# A nanobody against a cyanobacterial putative restriction endonuclease domain

The target was a putative restriction endonuclease domain-containing protein from Cyanobacteriota.

Target sequence: MIIEILSPKTAATDRGLKKQLYQDVFRTPDYFWFDPNSLEFKGFHLVDGEYEELPPNQQGWLWSKQLGLYLGIYESKLRFFSAEGQLIPIPQEVAEQEQQQRVQAEQQLTEMESLLSQYRERFGELPE

Starting nanobody, numbered sequentially along the chain: EVQLVESGGGLVQAGGSLRLSCVASGITVRFSNLAWYRQPPGNERDWVATIVGGDIRYADSVKGRFTVSRDNAKNTLYLQMNSLEPEDTATYYCWDNSNNIWGQGTLVTVSS

Structure prediction before any mutation:
Amino acid sequence: MIIEILSPKTAATDRGLKKQLYQDVFRTPDYFWFDPNSLEFKGFHLVDGEYEELPPNQQGWLWSKQLGLYLGIYESKLRFFSAEGQLIPIPQEVAEQEQQQRVQAEQQLTEMESLLSQYRERFGELPE
Amino acid sequence: EVQLVESGGGLVQAGGSLRLSCVASGITVRFSNLAWYRQPPGNERDWVATIVGGDIRYADSVKGRFTVSRDNAKNTLYLQMNSLEPEDTATYYCWDNSNNIWGQGTLVTVSS
């Protein structure tokens, strides 16, 4: 699977010669291009030696059989979505989620320690 | 079948304003990757603006003067053009990225 990022210098080549090269020589199953300036986004799947343009779903996302994921535009960037429609987080987003989970776990531990302390003050050390 | 129909073009004085409309059928504008392009006389088509989901992008030459919007109930894309200049004279097209469908175009002429 190849994703070409278009620029003013490369766009004609990416749409033409490179697409033909990936189809005929490398036989790349999935070929996409994305222009980060205009948000132009196209995808192709190789069927019997020829690229066929991928149809969008209702959200405008394109399915990659090779990855088992959707590709689509989110916040002006090309992003991946699961087959179930969930945005696949980037490493920064994963790290932020993990930090938040760690903070929540620490808060729960603190609450448990507080509860145990209150129990001990009321009842003392229990037999077991 | 997908169809796009532009309207609202005309003759306007420099510094004036126009609003272009693009009525869509066969697609849902709310979810579509749609763009405005323009073709000045004797030149190639130039990208103007894109709207997709909650994202809007503008060419540098039109930032601050042009605004893209949509009316999901009317399935219509709009281009509000303010502070028009003679260099904005062009045929304006709406474009559906995913289906590679163009409208017929609407001519905007800005006189000095």
């Amino acid at each position: 699977m190849i994703i070409e990022i278009l620029s003013p210098k490369t766009a004609a080549t990416d749409r033409g010669l490179k697409k033909q090269l990936y189809q005929d020589v490398f036989r790349t199953p999935d070929y996409f291009w994305f222009d980060p300036n205009s948000l132009e986004f196209k995808g192709f799947h190789l069927v019997d030696g020829e690229y066929e343009e991928l149809p969008p779903n209702q959200q405008g996302w394109l399915w990659s059989k090779q990855l088992g994921l959707y590709l689509g535009i989110y916040e002006s960037k090309l992003r991946f979505f699961s087959a179930e429609g969930q945005l696949i987080p980037i490493p920064q987003e994963v790290a932020e989620q993990e930090q938040q989970q760690r903070v929540q776990a620490e808060q729960q531990l603190t609450e448990m320690e507080s509860l145990l302390s209150q129990y001990r003050e009321r009842f003392g050390e229990l037999p077991e | 079948e997908v169809q796009l129909v532009e309207s609202g073009g005309g003759l306007v004085q420099a510094g004036g304003s126009l609003r272009l409309s693009c009525v869509a059928s066969g697609i849902t504008v709310r979810f579509s990757n749609l763009a405005w392009y323009r073709q000045p006389p004797g030149n190639e088509r130039d990208w103007v603006a894109t709207i997709v989901g909650g994202d809007i992008r503008y060419a540098d030459s039109v930032k601050g003067r042009f605004t893209v919007s949509r009316d999901n109930a009317k399935n219509t894309l709009y281009l509000q053009m303010n502070s028009l200049e003679p260099e904005d004279t062009a045929t304006y097209y709406c474009w559906d990225n995913s289906n590679n469908i163009w409208g017929q175009g609407t001519l905007v002429t800005v006189s000095s």

All structures and binding effects described here were computed, and only experiments could confirm them.

## 1. F31W and S98T

The F31W/S98T variant was predicted to be a much weaker binder than the parent sequence. In the parent, F31 of CDR1 lay against target Q58 and Q59, and S98 of CDR3 against target P56. The variant could not be placed reliably on the target. The larger ring or the added methyl branch may have crowded this target loop, but their effects could not be separated.

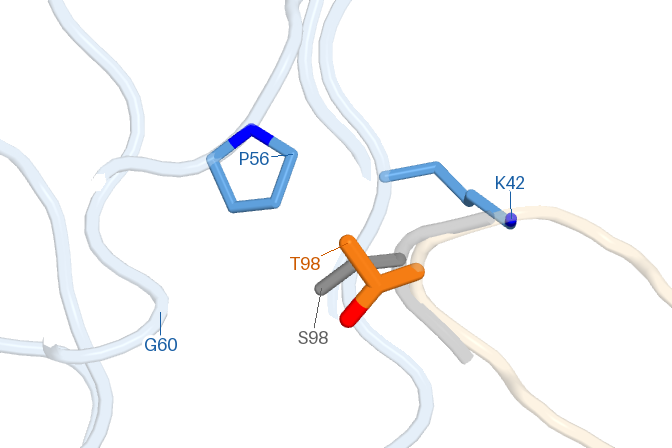
S98T beside target K42, P56 and G60, with the old side chain gray, the new one orange and target residues blue. In every panel, a dashed line is a polar contact in that particular model; a bond that most other predictions lack is treated as absent in the text.

## 2. D55G and R57N

Our model estimated that D55G with R57N, both in CDR2, boosted binding. D55 had packed against and hydrogen-bonded to target E75 and S76, whereas glycine only grazed S76. R57 had bonded to the backbone of target P36 and rested against N37 and L39. Asparagine kept the P36 bond and L39 contact, and added hydrogen bonds to the target's N37 backbone and S76.

The compact amide seemed well suited to bridging two target loops, and removing an acid near target E75 may also have helped. Although binder W95 lost its packing against target K42, the pair became part of the parent sequence.

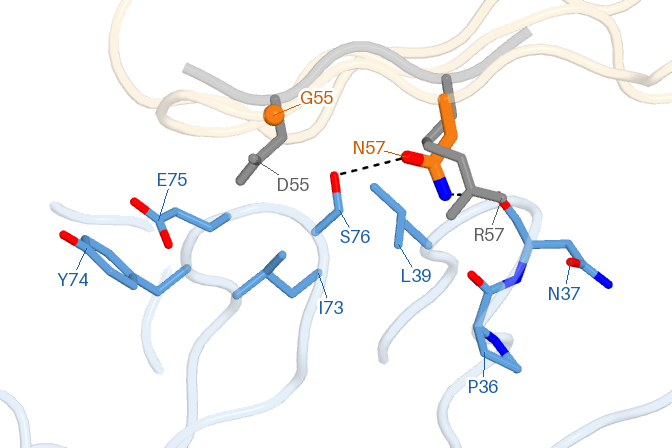
D55G and R57N among target P36, N37, L39, E75 and S76.

## 3. N33Y and T50L

Predicted affinity following N33Y and T50L turned out far lower. N33 of CDR1 had hydrogen-bonded to the backbone of target L39, while T50 of CDR2 bonded to the S38 backbone and packed against both residues. No dependable complex emerged. Leucine cannot form a side-chain hydrogen bond and tyrosine holds its hydroxyl much farther out, so both backbone bonds were probably forfeited.

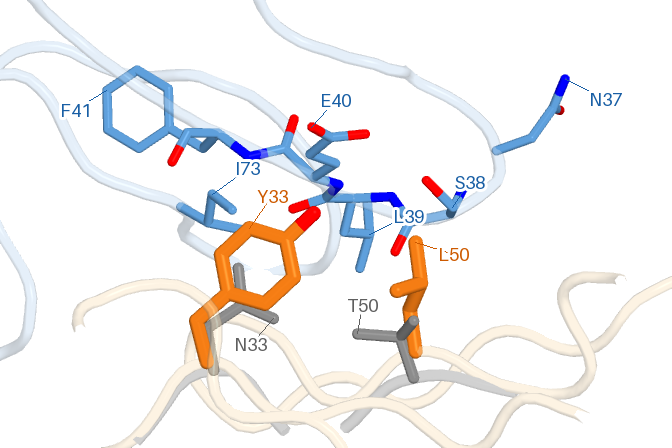
N33Y and T50L near target S38 and L39, with the designs superimposed.

## 4. V52L and I56N

Introducing V52L and I56N into CDR2 gave much looser modelled binding. V52 had nestled against target L39 and I73, and I56 had only brushed target S76. The variant's position on the target was uncertain. Leucine may have reached too far for the space valine filled, though asparagine could equally have unsettled the binder's loop.

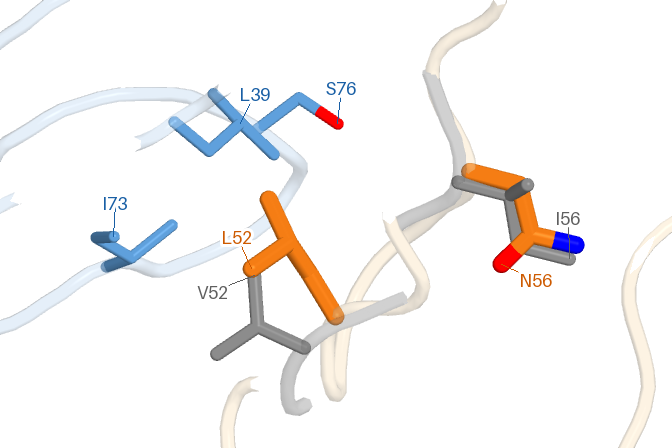
V52L and I56N near target L39, I73 and S76, with the designs superimposed.

## 5. V52T and S98F

For V52T with S98F, the affinity prediction was an improvement over the parent sequence. Serine 98 had packed only against target P56. Phenylalanine spread across target F41, P56, G60 and L62, and its backbone hydrogen-bonded to K42. Threonine 52, similar in shape to valine, kept the contact with target L39 but lost I73. Nearby, binder G54 gained backbone-to-backbone hydrogen bonds with target E75 and S76.

Covering a hydrophobic patch with an aromatic ring was a plausible source of the gain, but so were the new CDR2 bonds. Both changes were carried forward.

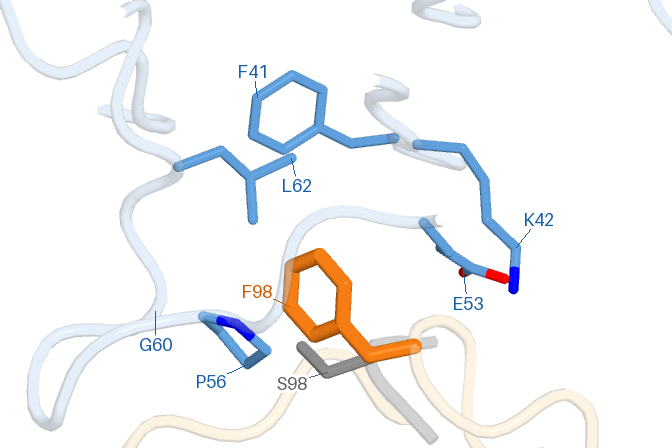
S98F among target F41, K42, P56, G60 and L62.

## 6. N57W and F98V

The N57W/F98V variant was expected to bind far more weakly than the parent sequence, and it had no convincing bound arrangement. Tryptophan could hardly have reproduced the bonds from binder N57 to target P36, N37 and S76, and valine offered less surface to the patch around target F41. Either loss might have sufficed.

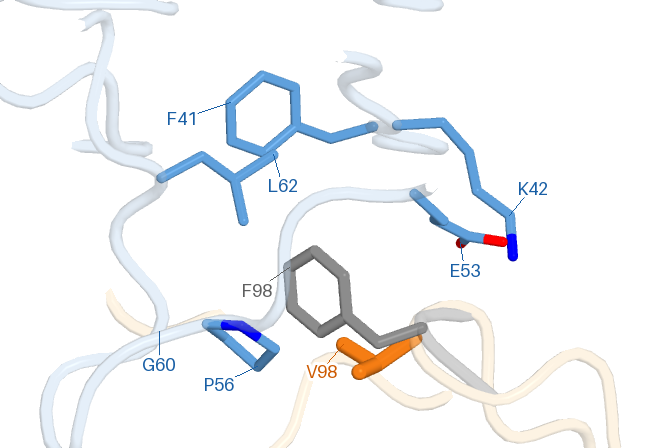
F98V near target F41, P56, G60 and L62, with the designs superimposed.

## 7. F31G

Our model estimated that F31G strengthened binding. The phenyl ring had rested against target Q58 and Q59, whereas glycine made only glancing contact with those residues and G60. The contacts alone did not explain the gain. Perhaps the ring was a poor partner for this polar loop, or glycine let CDR1 settle more comfortably. F31G joined the parent sequence.

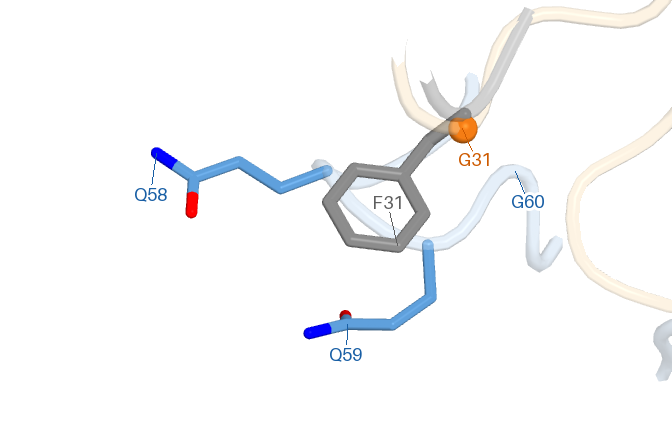
F31G beside target Q58, Q59 and G60.

## 8. W95K

Computed affinity following W95K fell sharply. In CDR3, W95 had packed against target E40. Lysine might seem a natural partner for glutamate, but it made no consistent target contact, and the nanobody bound in a different arrangement. This suggested that the broad, rigid ring provided support that an opposite charge could not replace.

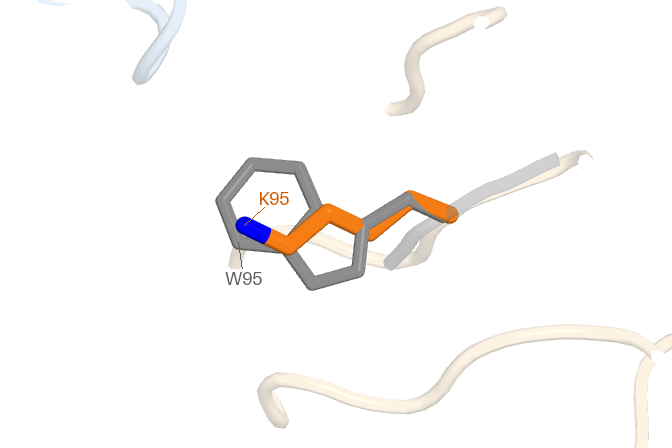
W95K with the designs superimposed and no target residue close enough to draw.

## 9. G55T

When G55T was introduced, the model gave much looser binding and no reliable complex. Binder G55 had only skimmed target L39 and S76, but it adjoined G54 and its backbone bonds to the target. Glycine, and to a degree the original aspartate, can adopt turn conformations that branched threonine resists, so the change may have distorted CDR2.

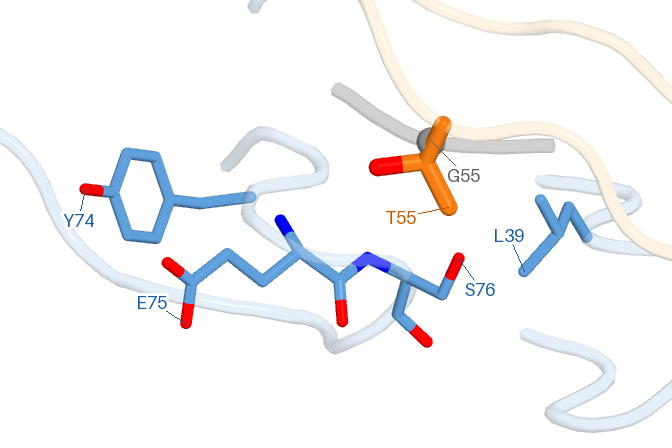
G55T near target L39, E75 and S76, with the designs superimposed.

## 10. N97D and F98E

With N97D and F98E, predicted affinity showed a steep decline from the parent sequence, and the binding geometry was unresolved. Binder N97 had hydrogen-bonded to the backbone of target F41 and, through its own backbone, to K42. Aspartate lacks the amide's hydrogen-bond donor, while glutamate at 98 would bring charge to a hydrophobic patch. Either could have disrupted the CDR3 contacts.

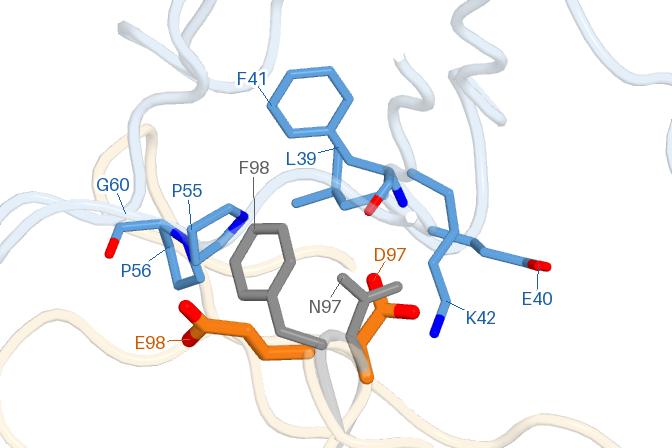
N97D and F98E near target E40, F41, K42 and P56, with the designs superimposed.

## 11. R30I

The R30I variant was predicted to bind about as well as the parent sequence. R30 of CDR1 had barely reached target Q58, and isoleucine made no lasting contact. The position apparently lay too far out for this exchange of charge for hydrophobicity to matter. The parent kept its arginine.

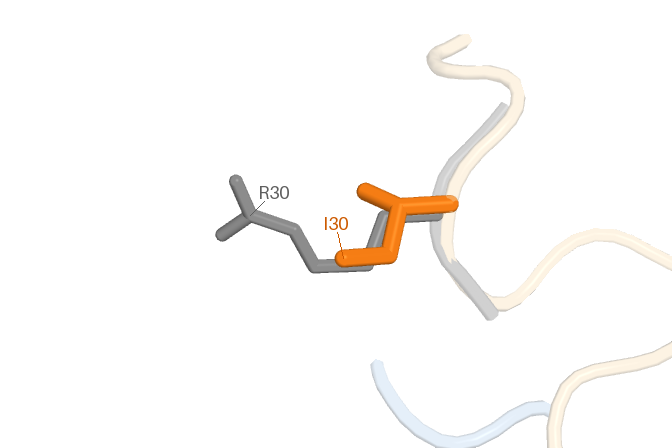
R30I, with no target residue close enough to draw.

## 12. N33S and F98S

Our model estimated that N33S with F98S greatly diminished binding, leaving no trustworthy complex. Serine may have been too short to preserve the bond from binder N33 to the target L39 backbone. At 98 it restored the starting residue, which had been compatible with binding, but gave up the ring that covered target F41 and L62.

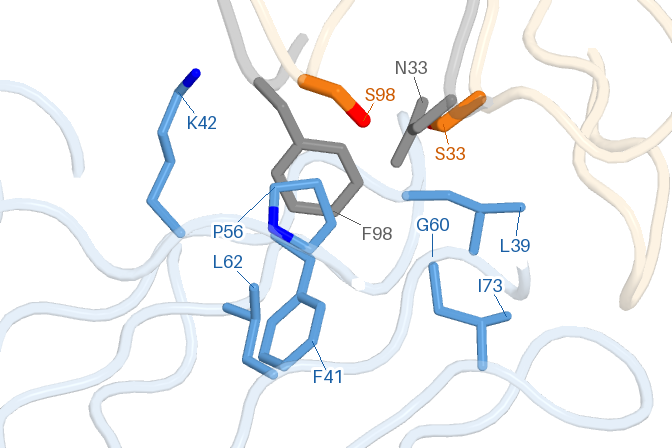
N33S and F98S near target L39, F41, P56 and L62.

## 13. N33G

Predicted affinity following N33G alone was far lower, and the nanobody found no well-defined placement. Glycine removed the amide that bonded to the target L39 backbone and may also have loosened CDR1. Together with the tyrosine and serine variants, this pointed to a need for asparagine's particular reach and polarity.

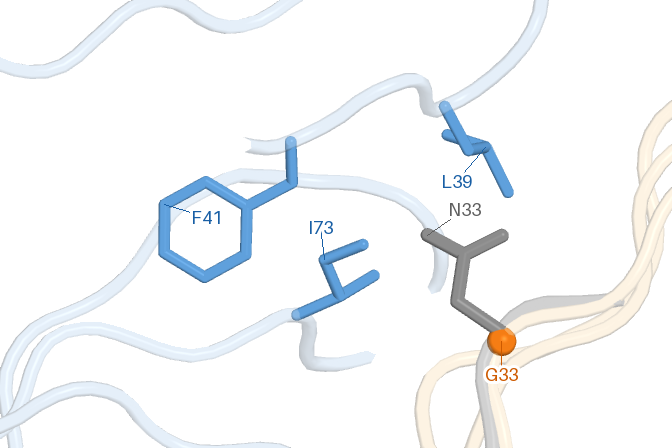
N33G near target L39, F41 and I73, with the designs superimposed.

## 14. G31Y and F98Y

Introducing G31Y and F98Y gave much looser computed binding, with no clear bound structure. Tyrosine 31 returned a ring to the vicinity of target Q58 and Q59, where removing one had helped. Tyrosine 98 added a hydroxyl that might have been hard to accommodate near target F41 and L62. Their separate costs remained unknown.

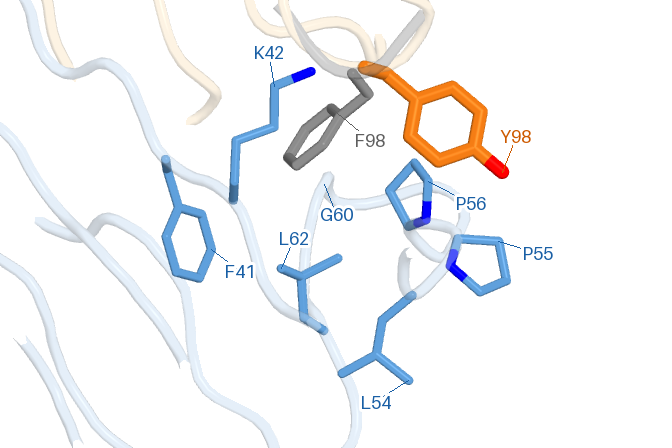
F98Y near target F41, P56, G60 and L62, with the designs superimposed.

## 15. G55R

The affinity estimate for G55R was a large decline from the parent sequence. Arginine replaced glycine's light touch on target L39 and S76, but despite the nearby target E75, no credible complex formed. As with threonine, the side chain may have been incompatible with a close-fitting CDR2 turn.

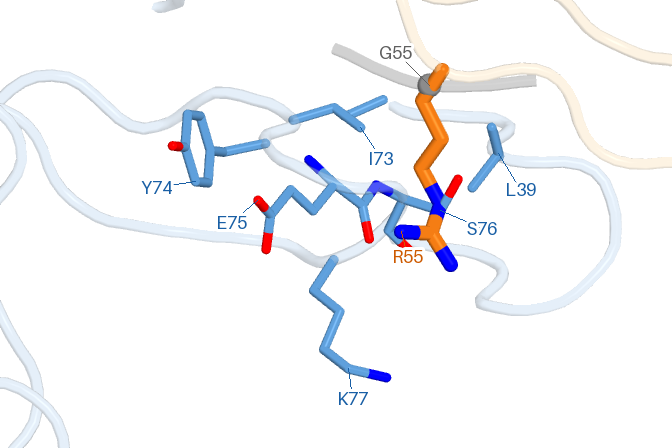
G55R near target L39, E75, S76 and K77, with the designs superimposed.

## 16. T50I

The T50I variant was predicted to be a far weaker binder than the parent sequence. Threonine had bonded to the backbone of target S38 and packed against L39. Isoleucine instead met target L67 and F80, with the nanobody docked differently. Since isoleucine kept the branching but lacked the hydroxyl, the lost hydrogen bond was a likely cause, perhaps compounded by added bulk.

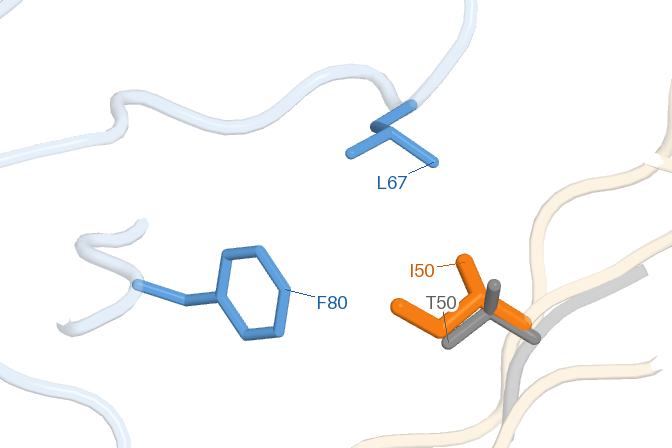
T50I beside target L67 and F80, with the designs superimposed.

## 17. G31R

Our model estimated that G31R severely weakened binding. Glycine had just touched target Q58, Q59 and G60, and with arginine the complex could not be modelled confidently. Polarity was thus no remedy here. Size alone was an incomplete explanation, since phenylalanine had been tolerated, so charge or loop flexibility may also have mattered.

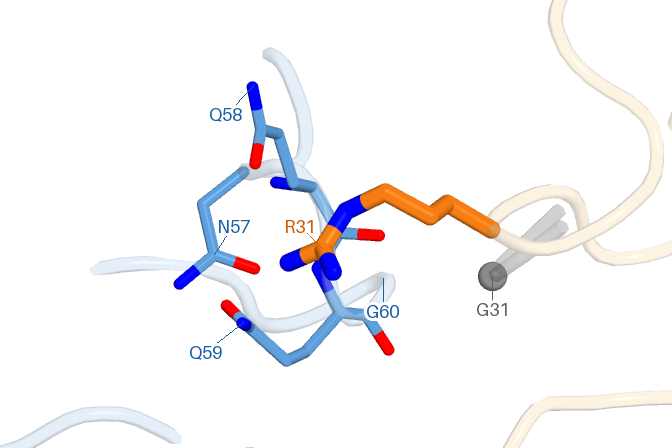
G31R near target Q58, Q59 and G60, with the designs superimposed.

## 18. W95S

Modelled affinity following W95S was much lower, with no settled binding arrangement. Serine was too small to reproduce tryptophan's packing against target E40. Like the lysine variant, it suggested that the ring mattered, whether as a contact surface or as a brace for CDR3.

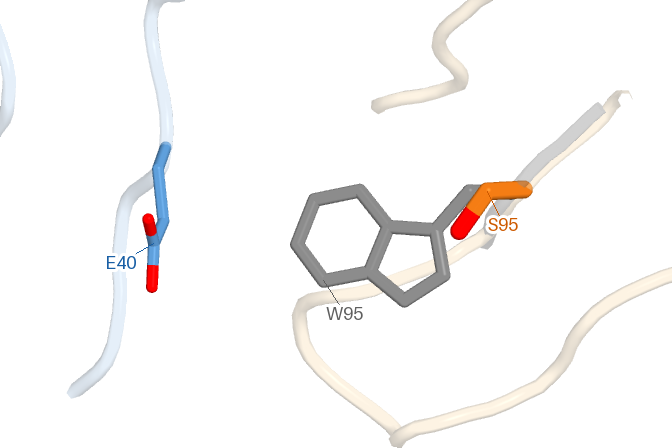
W95S near target E40, with the designs superimposed.

## 19. R30H and T50F

With R30H and T50F introduced, predicted binding was far looser and the placement unreliable. Binder R30 had scarcely touched target Q58 and had tolerated isoleucine, so T50F was the likelier cause. Like leucine and isoleucine, phenylalanine removed the hydroxyl that bonded to the target S38 backbone and demanded more room beside L39.

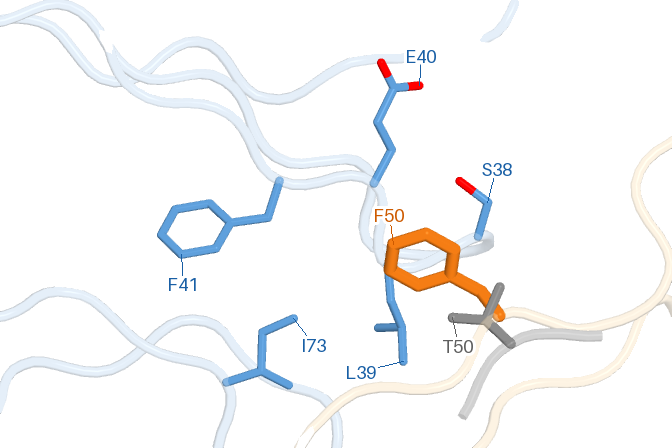
T50F near target S38, L39 and F41, with the designs superimposed.

## What the predictions favored

The best design was the variant from section 7, carrying F31G, V52T, D55G, R57N and S98F. It was predicted to bind far better than the starting nanobody, and its interface was modelled with moderate confidence.

Final sequence: EVQLVESGGGLVQAGGSLRLSCVASGITVRGSNLAWYRQPPGNERDWVATITGGGINYADSVKGRFTVSRDNAKNTLYLQMNSLEPEDTATYYCWDNFNNIWGQGTLVTVSS

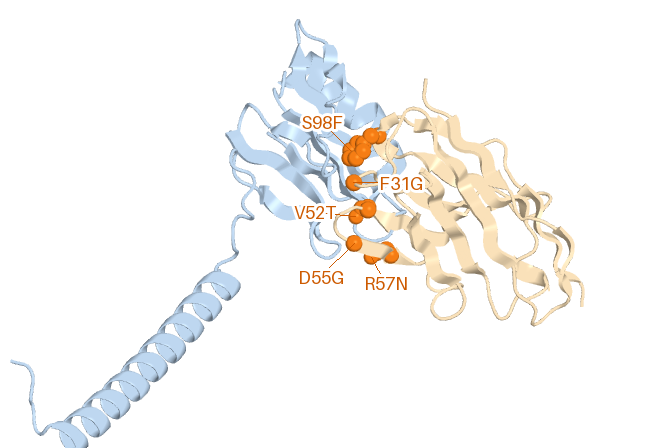
The whole final complex, with the target pale blue, the binder pale orange and side chains that differ from the start as orange spheres.

The predictions favored compact polar side chains that met the target's exposed backbone from P36 to F41. Binder N57 bonded to target P36 and N37, T50 to S38, N33 to L39 and N97 to F41. Binder N57 and the G54 backbone also held the target loop around S76. Single changes directly supported the importance of N33 and T50, while the evidence for N57 and N97 came from pairs.

Around these bonds, the modelled interface used aromatic packing: binder F98 on target F41, P56, G60 and L62, W95 on E40, and framework W47, which was never varied, on N37 and S38. A small branched residue at binder position 52 fitted against target L39, and glycine was the preferred residue among those tried at 31 and 55.

The predictions argued against replacing the backbone-binding polar groups with hydrophobic ones, giving up the ring at 95, or filling the glycine positions with larger side chains. Placing a positive charge near a target glutamate was no substitute for a close fit.